Mutating an antibody Fv against a bacterial HigA antidote protein

The surface this Fv covered was a largely helical patch with a short loop running through it, where exposed hydrophobic side chains lay among several glutamates. The target was a bacterial addiction module antidote protein of the HigA family, possibly just one domain of it.

Target sequence: MKTRDRRPTSVGEMLKEEFLLPLGLTQREFAEHLGLEVKAINRLVNNKTSISPIMALKIASALGTTPEFWMNLQIANDLWELKNSDIELPRPISA

Starting Fv: VH: QVQLVQSGSEVKKPGASVTVSCKASGYTFNIGGIHWVRQAPGQGLEWIGWILIFSGKTNYGQKFEDRVSMTRETSISTAYMELRSLRSDDTAVYYCLTRLVTGLKLSEYWGQGTLVTVSS VL: DIQMTQSPSTLSASVGDRVTITCRASQTIDKYLAWYQQKPGKAPNILIYKASTLINGVPARFSGGGSGTEFTLTISGLQPDDFATYYCQQLLSRPYTFGQGTKVEIK

Folding the sequences together gives this model.
Amino acid sequence: MKTRDRRPTSVGEMLKEEFLLPLGLTQREFAEHLGLEVKAINRLVNNKTSISPIMALKIASALGTTPEFWMNLQIANDLWELKNSDIELPRPISA
Amino acid sequence: QVQLVQSGSEVKKPGASVTVSCKASGYTFNIGGIHWVRQAPGQGLEWIGWILIFSGKTNYGQKFEDRVSMTRETSISTAYMELRSLRSDDTAVYYCLTRLVTGLKLSEYWGQGTLVTVSS
Amino acid sequence: DIQMTQSPSTLSASVGDRVTITCRASQTIDKYLAWYQQKPGKAPNILIYKASTLINGVPARFSGGGSGTEFTLTISGLQPDDFATYYCQQLLSRPYTFGQGTKVEIK
């Protein structure tokens, strides 16, 4: 199965590079805005955890995006990783 | 249309204080912050500090830390910068500015500037 | 604090020229640099952020480059509207310091 040649932007990279840094927000300041521990934001930014639907809702509300924007980005990253791994896939079901 | 409108010019004596206001319109005044920057006549730009609108937390340049206070009143979408113990070298145009990210594009909006003149 | 040093301080050029302004940081700022244009009596306008990303509506003749400690702003085919003062600003860490400015004057 062929997939994209290029790794999609990670959720962490997107959050840090396209929102927090341009807005001048530290991870701690953003976490405080969301009512979260800074460690939760740090793990997300560093790609140590996947974004959950509840986290996507909170981040989308704060940044004026849709939660689907974040969830679709996570899906694209997860599928890219699996399609470029050694995963063995079942054959199509024959009629 | 995003707009930042600042209070009018001020003339002050050394040792006094000044407060400059910055009223925002055309966007949701709740996330991100207001930066304050000054420019002395014929000189470059100097970053003074920042207030984060949601929490009211501030961060000031070390040069200003003992003399500046930044506040905001979210109900009227207005940020304030107070500079105390004024000296003649505080004469400058003071700007407020904000940044927005919409559709993954950065925009930056500046107030018109407020001239503060400190003279004996 | 991160010191930002621009060169040259003043630059004389003619319409149509290619001009390059350099900005150096006292320590690495990765790519977290913005460029501004300021005309007399007006607030600065941001042109570029993250070293090379043009702000929407900025003419394509403006380009930015560099990373780490050395950055450039290039204007290819200088226009009458481009005679102004240009500033760099680091955006890595507070205080978000500016360079001292480069005035681009008509020759």
């Amino acid at each position: 199965m062929k997939t994209r040649d290029r790794r999609p932007t990670s959720v962490g990279e997107m959050l840090k590079e396209e929102f927090l840094l341009p807005l001048g927000l530290t991870q701690r300041e953003f976490a405080e805005h969301l009512g979260l521990e800074v460690k939760a934001i740090n793990r997300l930014v560093n790609n140590k955890t996947s974004i959950s639907p509840i986290m996507a809702l909170k981040i989308a509300s704060a940044l004026g995006t849709t939660p689907e924007f974040w969830m679709n980005l996570q899906i694209a990253n997860d599928l890219w990783e699996l399609k470029n791994s050694d995963i063995e896939l079942p054959r199509p079901i024959s009629a | 249309q995003v707009q930042l409108v600042q209070s009018g010019s001020e003339v002050k004596k050394p040792g006094a204080s000044v407060t400059v206001s910055c009223k925002a319109s055309g966007y949701t005044f709740n996330i991100g912050g207001i930066h304050w920057v000054r420019q002395a006549p014929g000189q470059g730009l100097e970053w003074i500090g920042w207030i984060l609108i949601f929490s009211g937390k501030t961060n000031y340049g070390q040069k200003f830390e003992d003399r500046v206070s930044m506040t905001r009143e979210t109900s009227i979408s207005t940020a304030y910068m107070e500079l105390r113990s004024l000296r003649s070298d505080d004469t400058a145009v003071y700007y407020c500015l904000t940044r927005l990210v919409t559709g993954l594009k950065l925009s930056e909006y500046w107030g018109q500037g407020t001239l503060v003149t400190v003279s004996s | 604090d991160i010191q930002m040093t621009q060169s040259p301080s003043t630059l004389s050029a003619s319409v149509g020229d290619r001009v390059t302004i350099t900005c150096r940081a006292s320590q690495t700022i990765d790519k977290y640099l913005a460029w501004y244009q300021q005309k007399p009596g007006k607030a600065p306008n941001i042109l570029i952020y993250k070293a090379s990303t043009l702000i929407n509506g900025v003419p394509a003749r403006f380009s930015g480059g560099g990373s780490g400690t050395e950055f450039t702003l290039t204007i290819s085919g200088l226009q009458p509207d481009d005679f102004a003062t240009y500033y760099c600003q680091q955006l890595l860490s507070r205080p978000y310091t500016f360079g001292q400015g480069t005035k681009v004057e008509i020759k």

All structures and binding outcomes here were computed, and none was measured. Each mutant was built on, and compared with, the best design so far, called the incumbent. Numbering runs sequentially along each chain. Antibody residues are labelled heavy or light, and the rest belong to the target.

Mutant 1. Here's what heavy Asn59→Thr did to this binder: it raised predicted affinity. Neither side chain at this CDR-H2 position made lasting contact with the target, so the contacts did not explain the gain. The mutant became the incumbent.

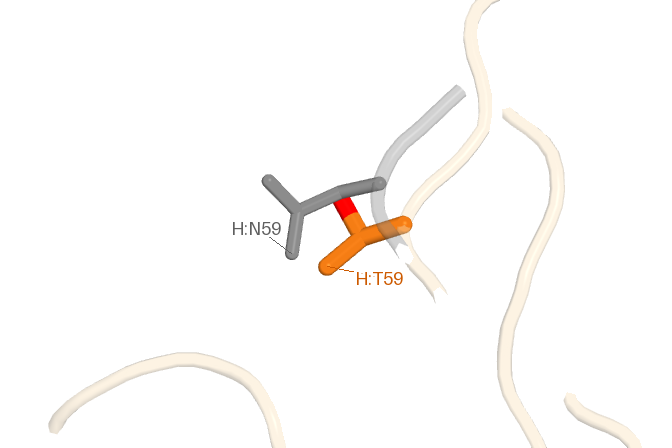
Heavy Asn59→Thr, with the old side chain gray and the new one orange; target residues, blue in these close-ups, are too distant to appear here. In every panel, a dashed line is a polar contact in that particular model; the discussion ignores those that don't recur across predictions.

Mutant 2. With light Tyr32→Leu and light Tyr96→Trp, modelled target engagement improved relative to the incumbent. In CDR-L1, light Tyr32 had hydrogen-bonded to Glu17 and rested against Leu21. The leucine only grazed Leu21, and light Lys31 lost its salt bridge to Glu17. In CDR-L3, position 96 traded a hydrogen bond to the Gly24 backbone for packing against that residue. Glycine leaves the backbone exposed, which may suit a broad, flat ring, but this pair alone could not assign the credit. Both mutations were kept.

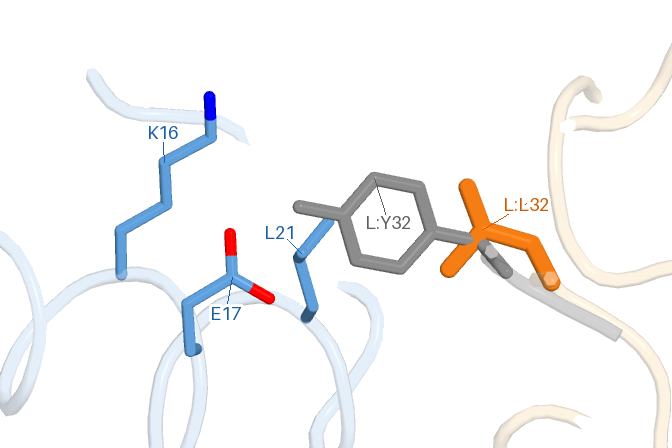
Light Tyr32→Leu beside target Lys16, Glu17 and Leu21.

Mutant 3. Light Arg94→Leu greatly weakened predicted binding. This CDR-L3 arginine had hydrogen-bonded to the Gly24 backbone and formed a salt bridge with Glu29. Leucine could do neither, and light Trp96 also lost its packing on Gly24. The arginine apparently anchored this loop to the target, and it stayed.

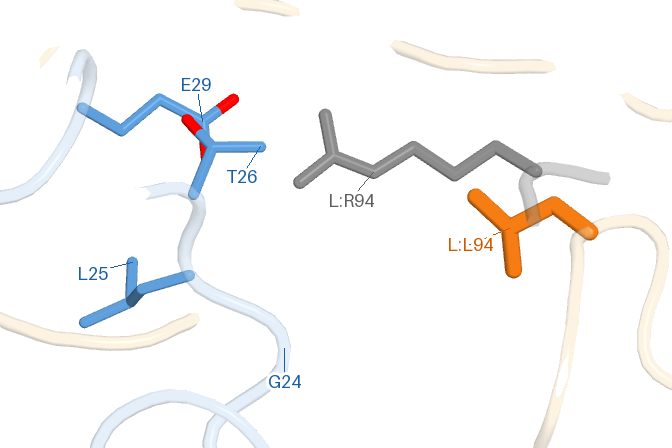
Light Arg94→Leu with target Gly24, Leu25, Thr26 and Glu29.

Mutant 4. Following light Trp96→Leu, computed binding was reduced. The tryptophan had lain against Gly24, whereas leucine made no consistent contact. Hydrophobicity alone seemed insufficient without the ring's reach, so the mutation was dropped.

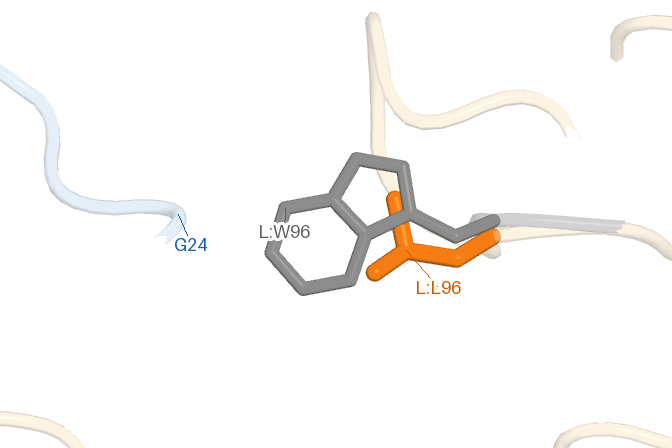
Light Trp96→Leu near target Gly24.

Mutant 5. Here's what heavy Ile31→Thr did: it lowered predicted affinity. The CDR-H1 isoleucine had nestled against Phe30, His33 and Ala62, while threonine merely brushed the last two. A smaller, more polar side chain probably filled this mostly nonpolar spot poorly. New packing between heavy Leu52 and Leu25 did not make up for it, and the incumbent stood.

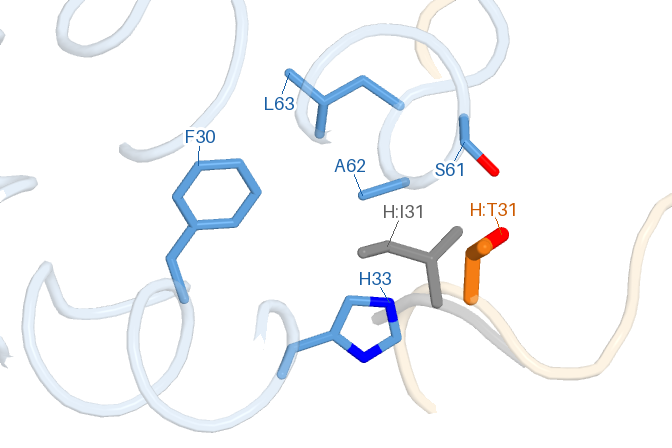
Heavy Ile31→Thr among target Phe30, His33, Ala62 and Leu63.

Mutant 6. With heavy Asn30→His and heavy Val101→Tyr, modelled engagement fell far below the incumbent's. Heavy Asn30 in CDR-H1 had only skimmed His33, while heavy Val101 in CDR-H3 had packed against Phe19 and Leu23. The mutant could not be placed reliably on the target, so its contacts were unknown. Crowding by tyrosine was plausible but could not be separated from the histidine's effect. Neither was kept.

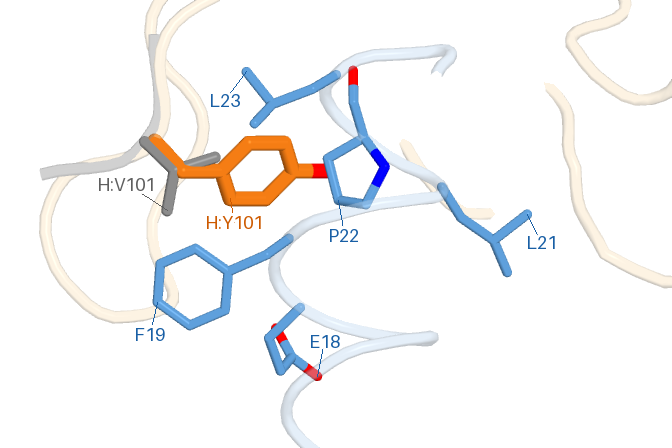
Heavy Val101→Tyr, overlaid on the earlier pose, with target Phe19, Pro22 and Leu23.

Mutant 7. Light Trp96→Tyr weakened predicted binding. Back in its original place, tyrosine made only glancing contact with Gly24, without its earlier hydrogen bond. This single reversal suggested that the larger ring had contributed to the gain in mutant 2. Tryptophan stayed.

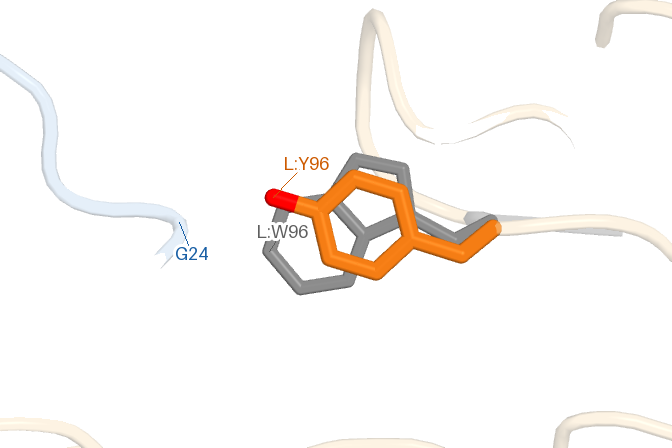
Light Trp96→Tyr near target Gly24.

Mutant 8. Following light Lys50→Asn and light Trp96→Ser, computed binding was sharply reduced, and the pair was discarded. No trustworthy pose emerged. The mutations removed both the CDR-L2 charge that had paired with Glu18 and the ring covering Gly24. Since smaller residues at light 96 had already cost something, the lysine's share remained uncertain.

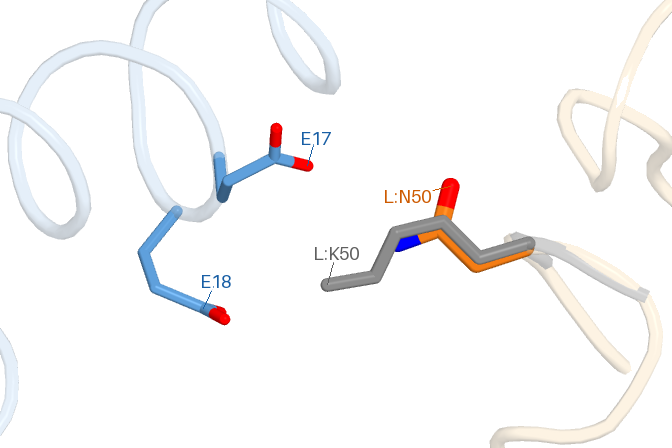
Light Lys50→Asn, overlaid on the earlier pose, with target Glu17 and Glu18.

Mutant 9. Here's what heavy Arg99→Tyr and light Tyr49→Arg did: they lowered predicted affinity steeply. Heavy Arg99 in CDR-H3 had lightly touched Pro22 and Leu23, and light Tyr49, a framework residue, had packed against Pro22. Aromatic rings often sit well on proline, so losing that pairing may have mattered. With no dependable pose, neither mutation could be singled out, and both were dropped.

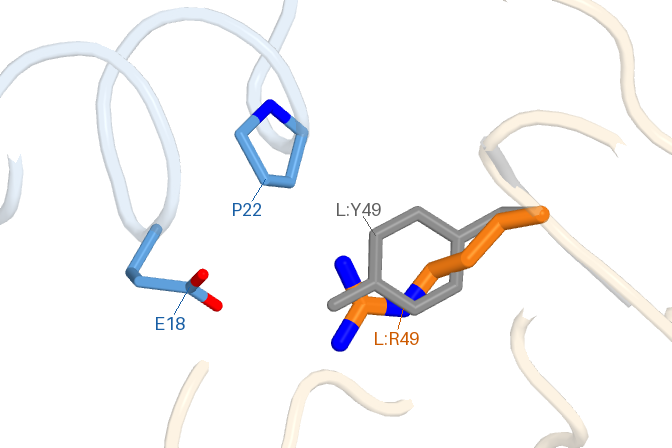
Light Tyr49→Arg, overlaid on the earlier pose, with target Glu18 and Pro22.

Mutant 10. With heavy Arg99→Lys, light Asp30→Asn and light Leu32→Trp, modelled engagement improved on the incumbent's. Heavy Lys99 grazed Pro22 and Leu23 as arginine had, and light 30 in CDR-L1 stayed clear of the target. Light Trp32 packed against Glu17 and Leu21, where leucine had hardly reached Leu21, and light Lys31 regained its salt bridge to Glu17. The larger ring may have helped, as may removing a negative charge near an acidic surface. All three went forward together.

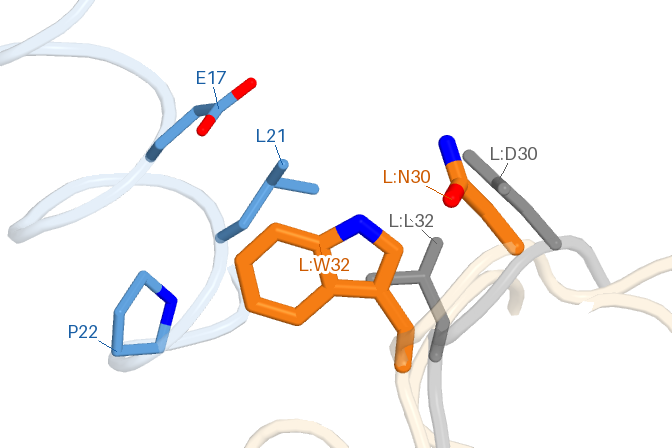
Light Leu32→Trp and light Asp30→Asn with target Glu17, Leu21 and Pro22.

Mutant 11. Heavy Leu52→Ile, light Tyr49→Val and light Arg94→Ala together weakened predicted binding. Heavy Ile52 in CDR-H2 kept its contact with Glu29 and added Leu25, but light Val49 lost Pro22, and light Ala94 made neither of the arginine's bonds. Heavy Lys57 picked up packing and a salt bridge with Glu29, perhaps explaining why the drop was milder than in mutant 3. The incumbent was unchanged.

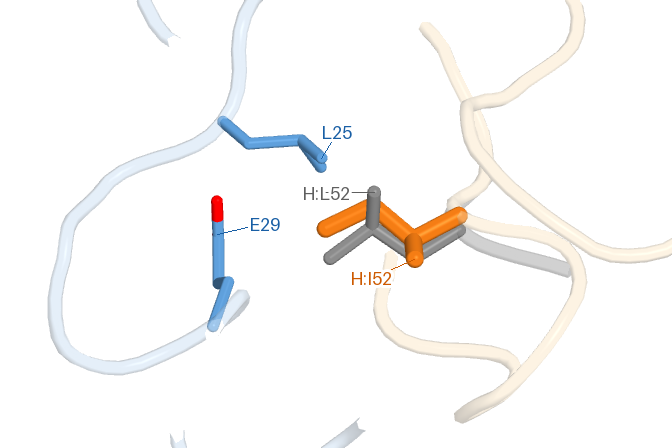
Heavy Leu52→Ile with target Leu25 and Glu29.

Mutant 12. Following light Arg94→His, computed binding was greatly reduced. Histidine just reached Gly24 and formed neither the backbone hydrogen bond nor the Glu29 salt bridge, although heavy Trp50 gained packing on Leu25. Being shorter and mostly uncharged, histidine was evidently a poor substitute. Arginine was retained.

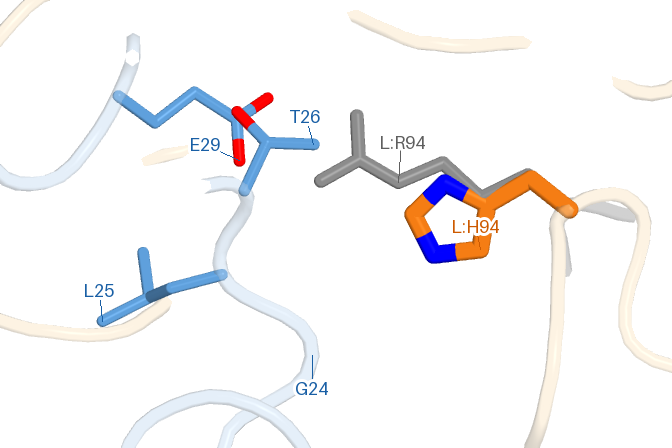
Light Arg94→His with target Gly24, Leu25, Thr26 and Glu29.

Mutant 13. Here's what light Trp32→Tyr did: it left predicted affinity about the same. Tyrosine kept the packing on Leu21 and hydrogen-bonded to Glu17 instead of lying against it. The two aromatics seemed to serve this edge equally well by different means. With nothing gained, tryptophan stayed.

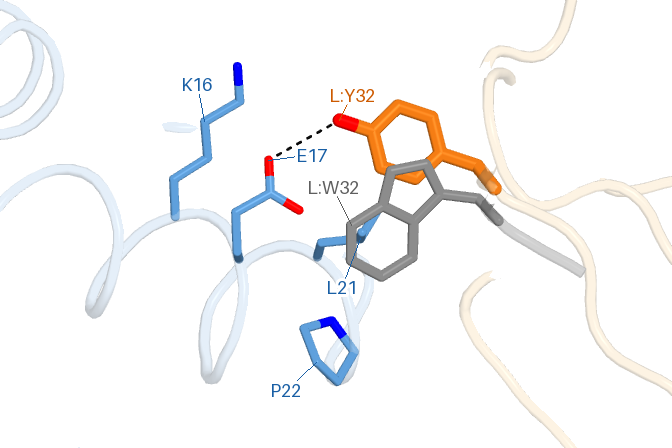
Light Trp32→Tyr with target Lys16, Glu17, Leu21 and Pro22.

Mutant 14. With heavy Trp50→Phe, modelled engagement dropped far below the incumbent's. This CDR-H2 tryptophan had covered Gly24. Phenylalanine packed against Leu25 and Glu29 instead, and heavy Lys99 settled onto Leu23. Those contacts did not readily explain so large a loss, though the bigger ring may have been needed over Gly24 or to support neighbouring loops. The mutation was rejected.

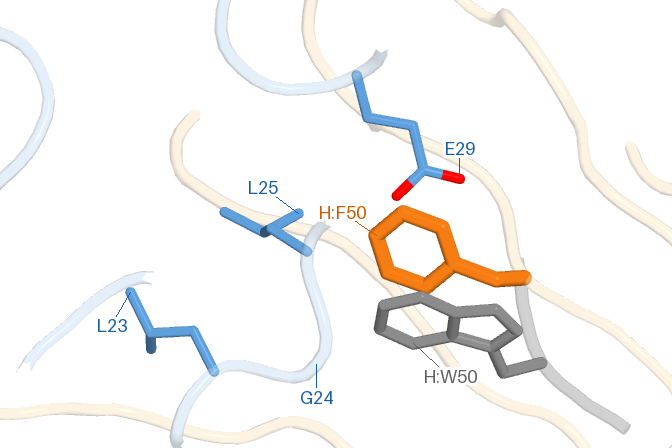
Heavy Trp50→Phe with target Leu23, Gly24, Leu25 and Glu29.

Mutant 15. Heavy Val101→Lys weakened predicted binding. Lysine preserved the packing on Phe19 and Leu23 and added a hydrogen bond to the Glu18 backbone, while heavy Leu104 gained contact with Glu18 but lost Phe69. The cost of putting a long, charged side chain on this hydrophobic patch may have outweighed the new bond. Valine remained.

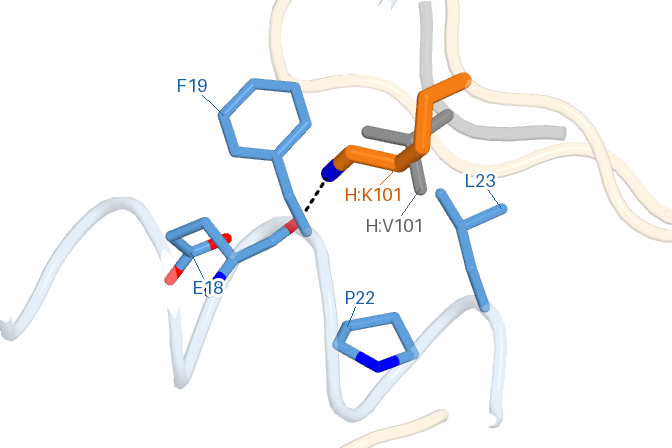
Heavy Val101→Lys with target Glu18, Phe19, Pro22 and Leu23.

Mutant 16. Following heavy Gly32→Glu, heavy Leu104→Phe and light Tyr49→Lys, computed binding was much reduced. Heavy 32 in CDR-H1 shifted its faint contact from Leu25 to Leu23, bringing a charge near nonpolar residues. Heavy Phe104 in CDR-H3 held Phe19 and Phe69 but lost the leucine's contact with Met14. Light Lys49 exchanged Pro22 packing for a salt bridge to Glu18, and heavy Leu52 gained Leu25. Any of the three could have been responsible, and none was kept.

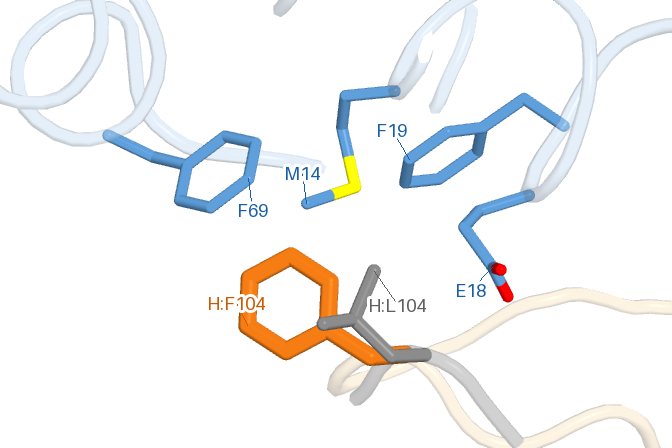
Heavy Leu104→Phe with target Met14, Glu18, Phe19 and Phe69.

Mutant 17. Here's what heavy Lys57→His, heavy Leu100→Arg and light Arg94→Glu did: they lowered predicted affinity drastically. Heavy Lys57 in CDR-H2 had paired with Glu32, heavy Leu100 in CDR-H3 had grazed Leu23, and light Arg94 had held Gly24 and Glu29. No convincing pose was found. Repulsion between the new glutamate and Glu29 would fit the earlier losses at light 94, but was not tested alone. The set was discarded.

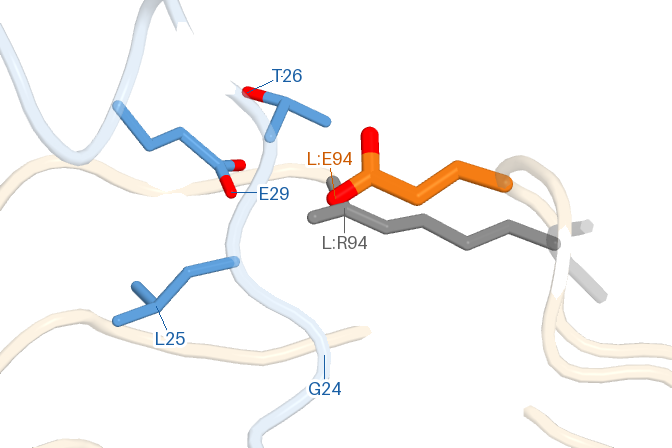
Light Arg94→Glu with target Gly24, Leu25, Thr26 and Glu29.

The best design overall was mutant 10, which differed from the start by heavy Asn59→Thr and Arg99→Lys, and light Asp30→Asn, Tyr32→Trp and Tyr96→Trp. It was predicted to bind far better than the starting Fv, with moderate confidence in the modelled interface.

Final Fv: VH: QVQLVQSGSEVKKPGASVTVSCKASGYTFNIGGIHWVRQAPGQGLEWIGWILIFSGKTTYGQKFEDRVSMTRETSISTAYMELRSLRSDDTAVYYCLTKLVTGLKLSEYWGQGTLVTVSS VL: DIQMTQSPSTLSASVGDRVTITCRASQTINKWLAWYQQKPGKAPNILIYKASTLINGVPARFSGGGSGTEFTLTISGLQPDDFATYYCQQLLSRPWTFGQGTKVEIK

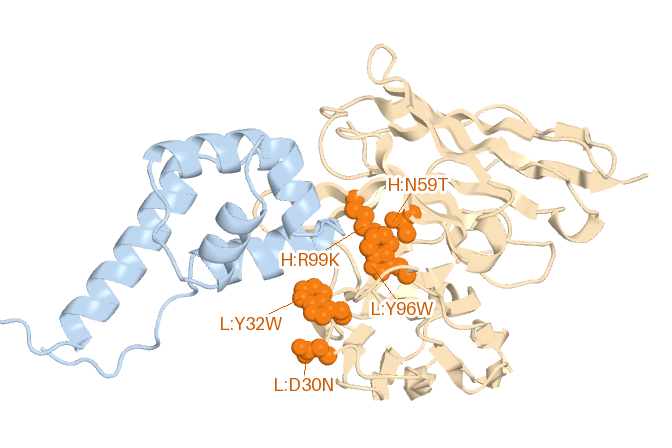
The whole final complex, with the target pale blue, the binder pale orange and side chains that differ from the start as orange spheres.

The predictions favored a binder that covered the target's central loop with large rings and met its glutamates with positive charges. The clearest preferences were arginine at light 94, bridging the Gly24 backbone and Glu29, and tryptophans at heavy 50 and light 96 over Gly24. The nonpolar patches favored aliphatic side chains: isoleucine at heavy 31 by His33 and Ala62, and valine at heavy 101 on Phe19 and Leu23. At light 32, either tryptophan or tyrosine suited Glu17 and Leu21.

Other contacts in the final model were never mutated in isolation, so their importance was less certain. Light Lys31, light Lys50 and heavy Lys57 paired with Glu17, Glu18 and Glu32 respectively, light Tyr49 lay on Pro22, and heavy Leu104 packed against Met14, Phe19 and Phe69. On these predictions, the things to avoid were replacing light Arg94, shrinking either tryptophan over Gly24, and putting polar or charged side chains on the hydrophobic patches, even when they offered an extra hydrogen bond.